The target is a bacterial ribonuclease H.

Target sequence: MSEGKVVDVFTDGACSGNPGPGGWAAILRYNGHEKELSGGEKETTNNRMEMQAVIEGLRALKRRSRVRLHTDSQYVKQGVEDWLEGWKAKGWKTASRKPVKNQDLWQEIDLLLVRHDVSFHWVRGHDGHPENERADALARASVPR

Starting minibinder sequence: FNPELTYLAWQIAEDSIEFINTSGLSKKEKKAVKRETQKLLRKFYDLGVFPPDFSLEHFFKKQGLAVN

Nothing here is measured: every structure and every effect on binding is a prediction.

## Mutant 1: D53E and F54L

Assessed for binding, the D53E/F54L mutant is predicted to hold the target less strongly than the parent sequence. In the binder's loop, Glu53 keeps the salt bridge to target Lys77 but loses the backbone hydrogen bond to target Arg124. Phe54 lies against the target's Gln74 and Gln78, whereas leucine reaches only Gln74. Binder Ser55 also loses its backbone bond to Gln74, suggesting a looser loop.

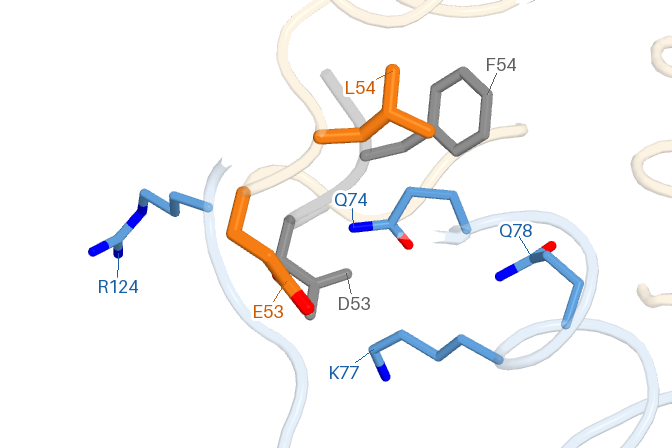
D53E and F54L beside target Gln74, Lys77, Gln78 and Arg124, with old side chains gray, new ones orange and target residues blue. Each close-up shows one of several predicted models, with close polar atoms joined by dashes; the text follows the consensus of the predictions, so the two can differ.

## Mutant 2: E4V and P51N

The predicted outcome of E4V with P51N is a much less stable complex. Valine in the binder's first helix cannot replace Glu4's salt bridge to target Lys90. In the loop, Asn51 trades proline's packing on target Gln78 for a hydrogen bond to target Asp82, and may give up useful rigidity.

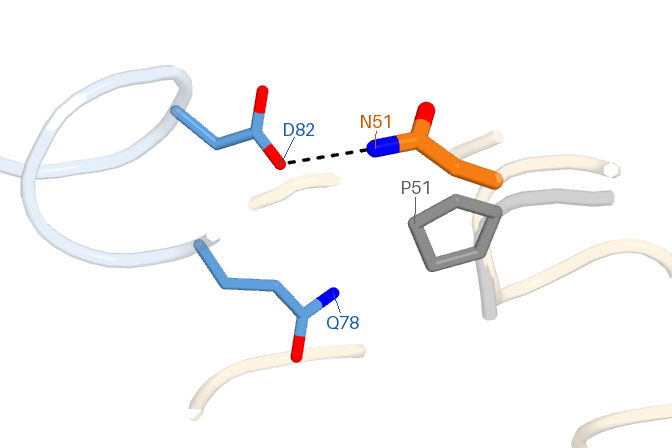
P51N with target Gln78 and Asp82.

## Mutant 3: F54E and F59L

For F54E with F59L, predicted affinity is lower than that of the parent sequence. Glu54 hydrogen-bonds to target Gln74 but leaves Gln78. In the binder's third helix, Leu59 makes a backbone bond to Gln74, which phenylalanine only grazes. The new bonds may not repay the loss of the aromatic rings.

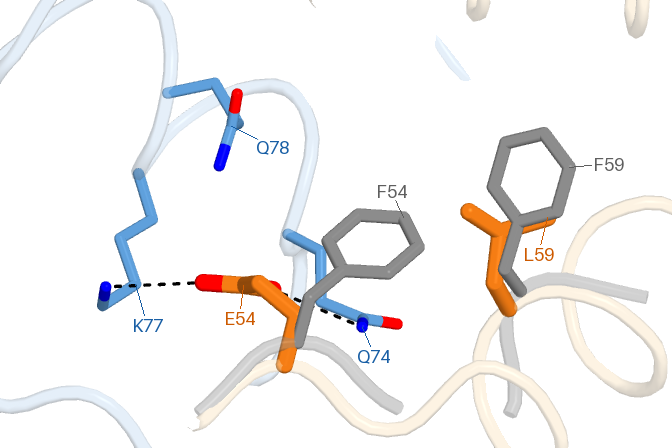
F54E and F59L with target Gln74, Lys77 and Gln78.

## Mutant 4: Y7F and F54Y

The Y7F/F54Y mutant is expected to bind far less strongly. Phe7, in the binder's first helix, still packs on target Trp83 and Trp87, but without the hydroxyl it loses the bond to the target's Lys101 backbone. Tyr54 bonds to target Gln78 and leaves Gln74. Binder Asp53, Ser55 and His58 also lose contacts, suggesting that the loop shifts.

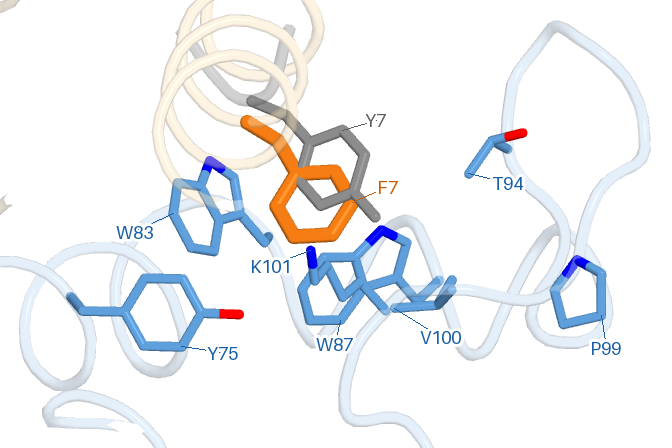
Y7F with target Tyr75, Trp83, Trp87, Thr94, Pro99, Val100 and Lys101.

## Mutant 5: T6H and F54Y

T6H with F54Y greatly destabilizes the modelled complex. In the parent sequence, first-helix Thr6 just brushes target Gln78 and Trp83. Both changes add bulk near Gln78, but the mutant cannot be placed reliably, so crowding is only a guess.

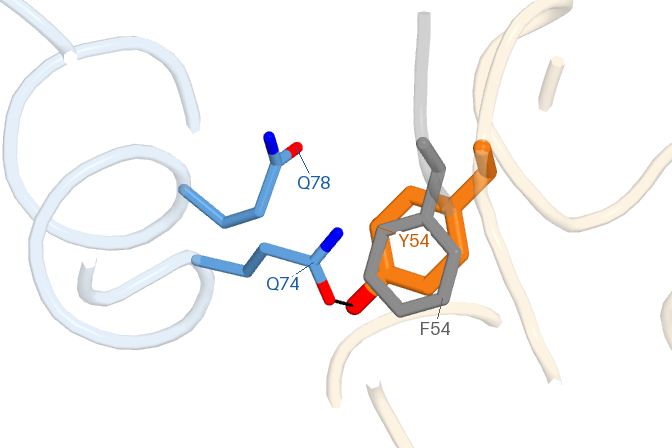
F54Y with target Gln74 and Gln78.

## Mutant 6: E14D and Q63E

With E14D and Q63E, computed affinity is lower. In the first helix, the shorter Asp14 forms a salt bridge with target Lys101 but gives up glutamate's hydrogen bond to target Asn47. Third-helix Glu63 keeps glutamine's bonds to target Asn18 and Asn47, though its charge may sit poorly near the target's acidic residues.

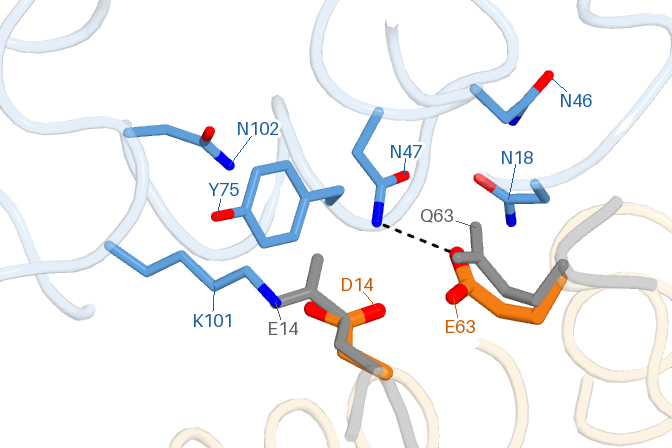
E14D and Q63E with target Asn18, Asn46, Asn47, Tyr75, Lys101 and Asn102.

## Mutant 7: I17M and K61E

The I17M/K61E mutant is predicted to bind more strongly than the parent sequence. First-helix Met17 packs on target Asn18, as isoleucine does. Third-helix Glu61 grazes target His126, where lysine has no lasting contact, and binder Trp10 gains packing on target Asn47. Flexible methionine may fit better, but neither change can be credited alone. Both enter the parent sequence.

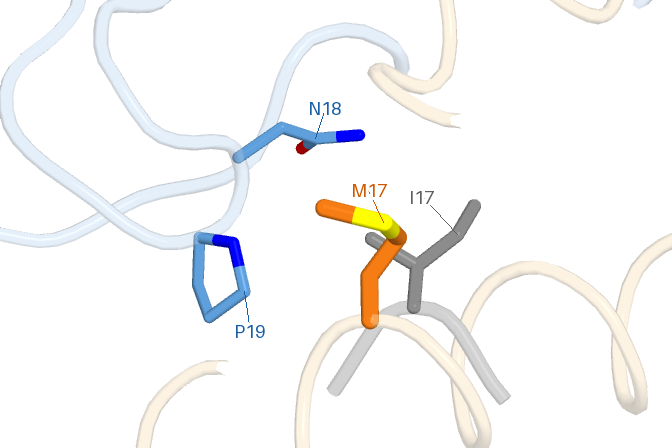
I17M with target Asn18 and Pro19.

## Mutant 8: E4L and K62F

The modelled outcome of E4L with K62F is severe destabilization, with no dependable placement on the target. Binder Glu4 now only skims target Lys90, but third-helix Lys62 forms salt bridges with the target's Asp12, Glu50 and Asp72. Putting an uncharged ring into that acidic cluster is the likelier cause.

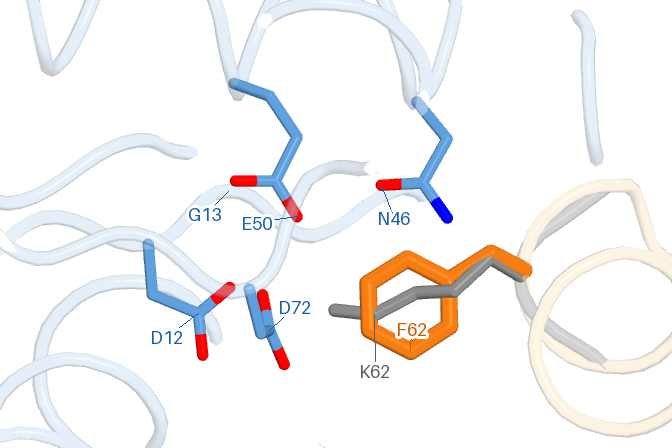
K62F with target Asp12, Gly13, Asn46, Glu50 and Asp72.

## Mutant 9: Y7L and F54A

For Y7L with F54A, predicted affinity is much lower. Leu7 retains target Trp83 and Trp87 but loses Thr94 and the bond to the Lys101 backbone. Binder Gln11 also leaves Lys101, and Ala54 scarcely reaches target Gln74. As with Y7F, hydrophobic packing may be insufficient without tyrosine's hydroxyl, although both mutants also alter Phe54.

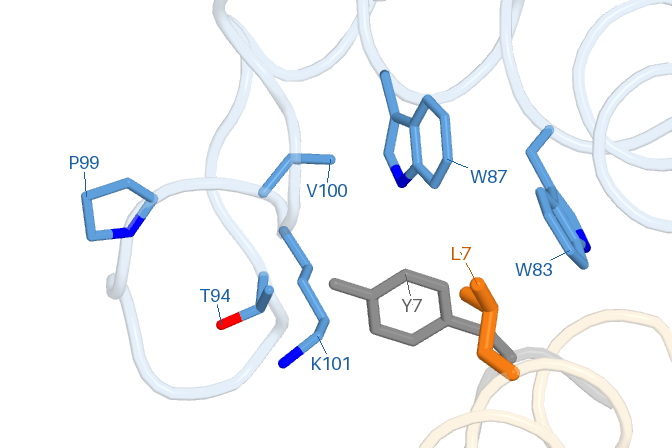
Y7L with target Trp83, Trp87, Thr94, Pro99, Val100 and Lys101.

## Mutant 10: P51S and F54V

The P51S/F54V mutant is expected to bind far more weakly. Ser51 gives up proline's contact with target Gln78. Val54 still packs on target Gln74, but binder Ser55 loses its backbone bond there. A more flexible residue and a branched one may together reshape the loop.

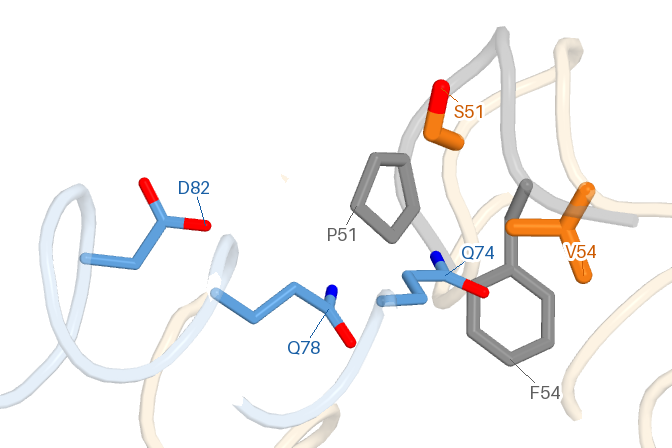
P51S and F54V with target Gln74, Gln78 and Asp82.

## Mutant 11: F1Y and E61I

F1Y with E61I destabilizes the predicted complex. At the binder's N terminus, Tyr1 keeps the packing on target Asp82 and adds a hydrogen bond. Ile61 loses the light touch on target His126, and binder Met17 leaves target Asn18. A bond at an exposed chain end may be worth too little to compensate.

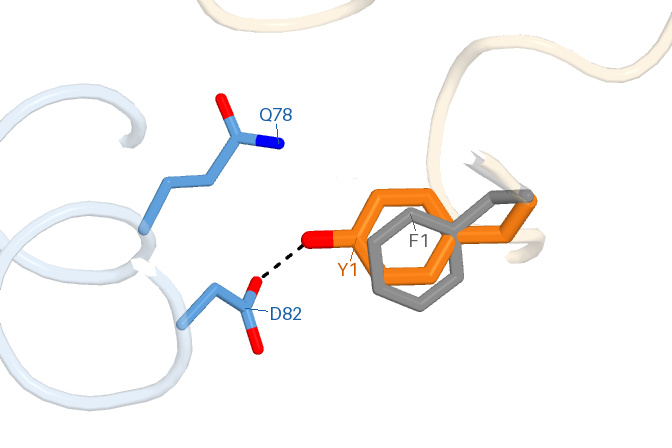
F1Y with target Gln78 and Asp82.

## Mutant 12: T6M and D53M

With T6M and D53M, computed affinity is far lower. Binder Thr6 hydrogen-bonds to target Gln78 in the current parent sequence, whereas methionine only packs on Gln78 and Asp82. Met53 forfeits the salt bridge to target Lys77, and binder Met17 and Pro51 lose their packing. Hydrophobic bulk seems a poor substitute for these polar pairings.

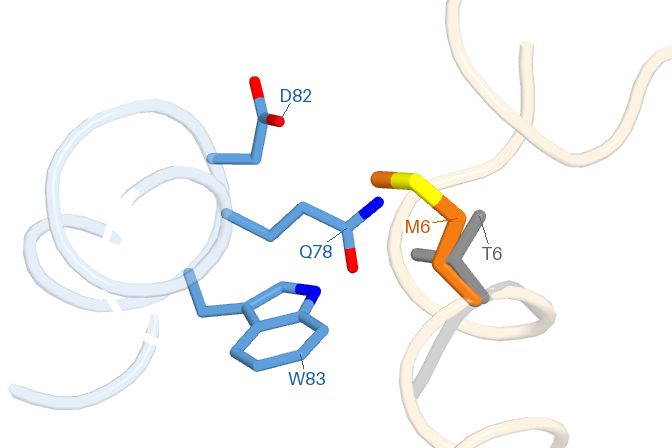
T6M with target Gln78, Asp82 and Trp83.

## Mutant 13: M17S and E61Y

The M17S/E61Y mutant is predicted to bind much less strongly. Serine is probably too small to reproduce Met17's packing on target Asn18, and tyrosine adds bulk near target His126. The mutant's position on the target is uncertain, so contacts cannot settle the cause.

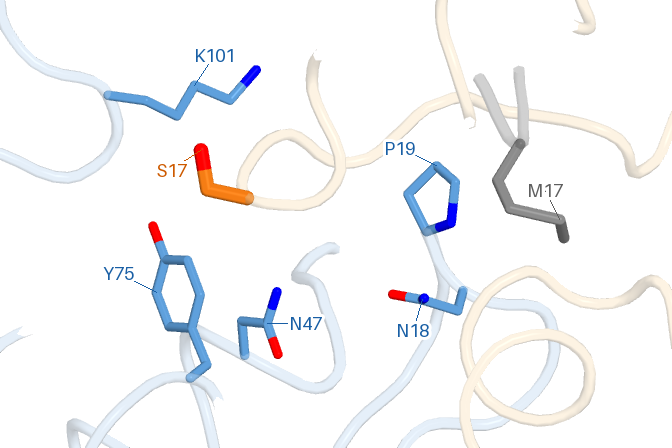
M17S, laid onto the pose of the parent sequence, with target Asn18, Pro19, Asn47, Tyr75 and Lys101.

## Mutant 14: F1M and W10Y

The predicted outcome of F1M with W10Y is a less stable complex. Met1 slips off target Asp82. First-helix Trp10 spans the target's Asn47, Gln74, Tyr75 and Trp83 and bonds to Gln78. The smaller tyrosine keeps only Tyr75 and Trp83, bonding to the Tyr75 backbone. Binder Glu4, Thr6 and Tyr7 gain packing while Met17 loses it, suggesting that the helix settles differently.

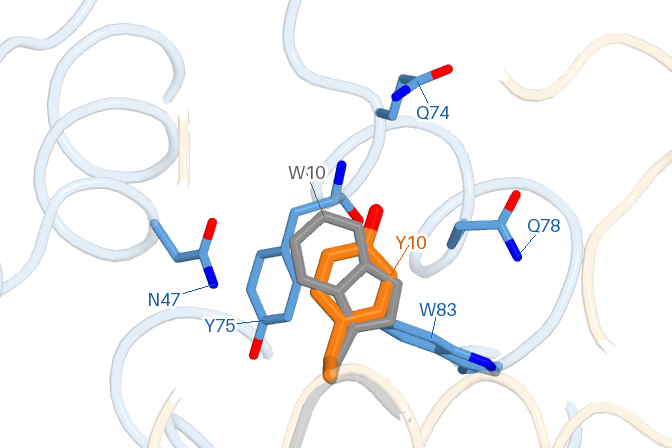
W10Y with target Asn47, Gln74, Tyr75, Gln78 and Trp83.

## Mutant 15: F54H and K62Q

For F54H with K62Q, predicted affinity is lower. His54 still packs on target Gln74. Gln62 replaces lysine's salt bridges with neutral hydrogen bonds to target Glu50 and Asp72, and binder Trp10 leaves target Asn47. Together with K62F, this suggests that the acidic cluster prefers a positive charge.

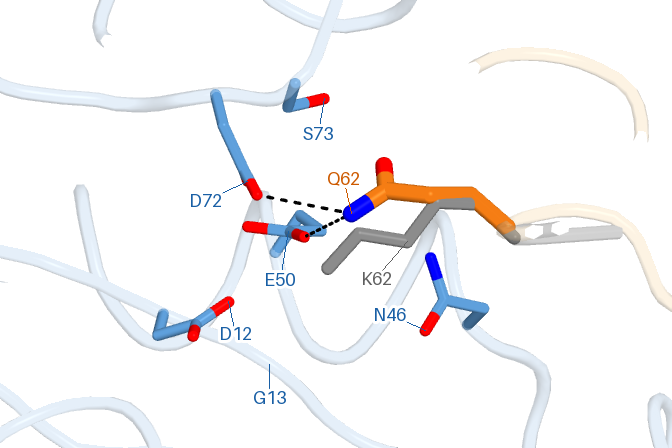
K62Q with target Asp12, Gly13, Asn46, Glu50, Asp72 and Ser73.

## Mutant 16: E4R and F54I

The E4R/F54I mutant is expected to bind far less strongly. Arg4 brushes target Ala95 instead of Lys90, which may repel it. Ile54 stays on target Gln74, but binder Ser55 loses its backbone bond there, as it does beside leucine or valine.

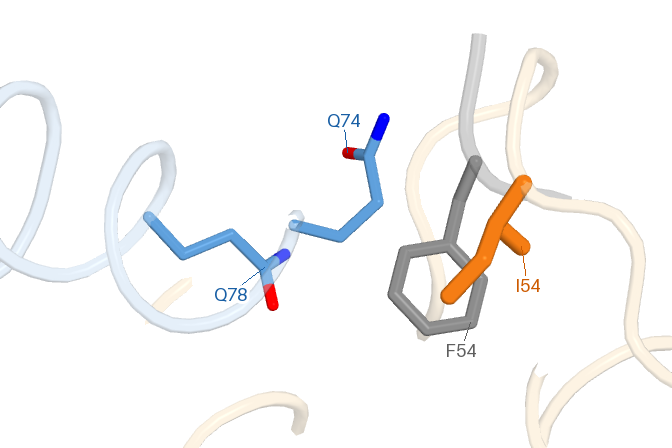
F54I with target Gln74 and Gln78.

## Mutant 17: F1M and S55N

F1M with S55N stabilizes the modelled complex. Met1 packs on target Asp82 as phenylalanine does, loop residue Asn55 preserves serine's backbone bond to target Gln74, and binder Trp10 leaves target Asn47. These contacts do not explain the gain, and F1M also appears in the weaker mutant 14. Both changes are carried forward.

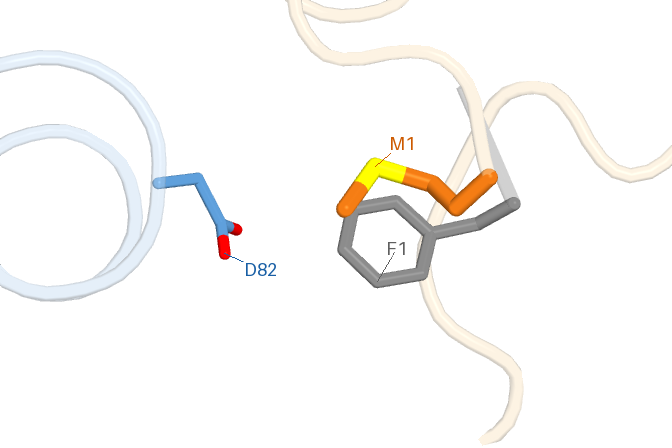
F1M with target Asp82.

## What the predictions favor

Mutant 17 is the best design, carrying F1M, I17M, S55N and K61E. Its predicted binding is far better than that of the starting sequence, and its interface is modelled with confidence.

Final sequence: MNPELTYLAWQIAEDSMEFINTSGLSKKEKKAVKRETQKLLRKFYDLGVFPPDFNLEHFFEKQGLAVN

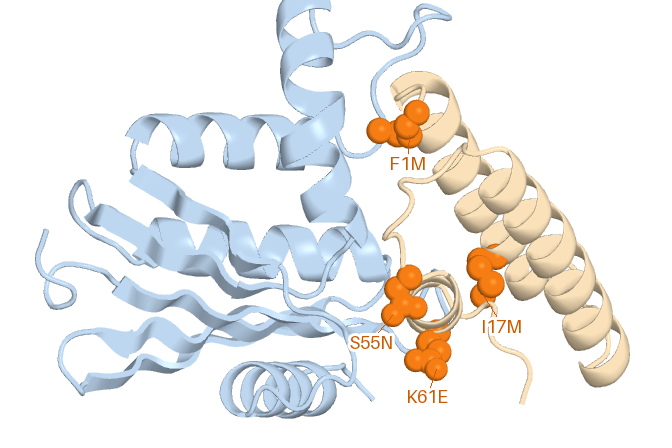
The whole final complex, with the target pale blue, the binder pale orange and side chains that differ from the start as orange spheres.

Because changes come in pairs, preferences at single positions are inferences. On the binder's first helix, the predictions favor large aromatics that also hydrogen-bond: Tyr7 against the target's Trp83, Trp87 and Lys101 backbone, and Trp10 against its Gln74, Tyr75 and Gln78. They also favor a small polar residue at 6, glutamate at 4 and 14, and methionine at 17 against target Asn18.

In the binder's loop, they favor Pro51, Asp53 and Phe54, with the backbone of residue 55 bonded to target Gln74. Every mutant that replaces Phe54 is predicted to bind more weakly. On the third helix, they favor positive Lys62 in the target's Asp12, Glu50 and Asp72 cluster, flanked by Glu61 and neutral Gln63.

The predictions argue against shrinking the aromatic anchors, removing Tyr7's hydroxyl, neutralizing Lys62, or trading any of these established contacts for an extra hydrogen bond at the edge.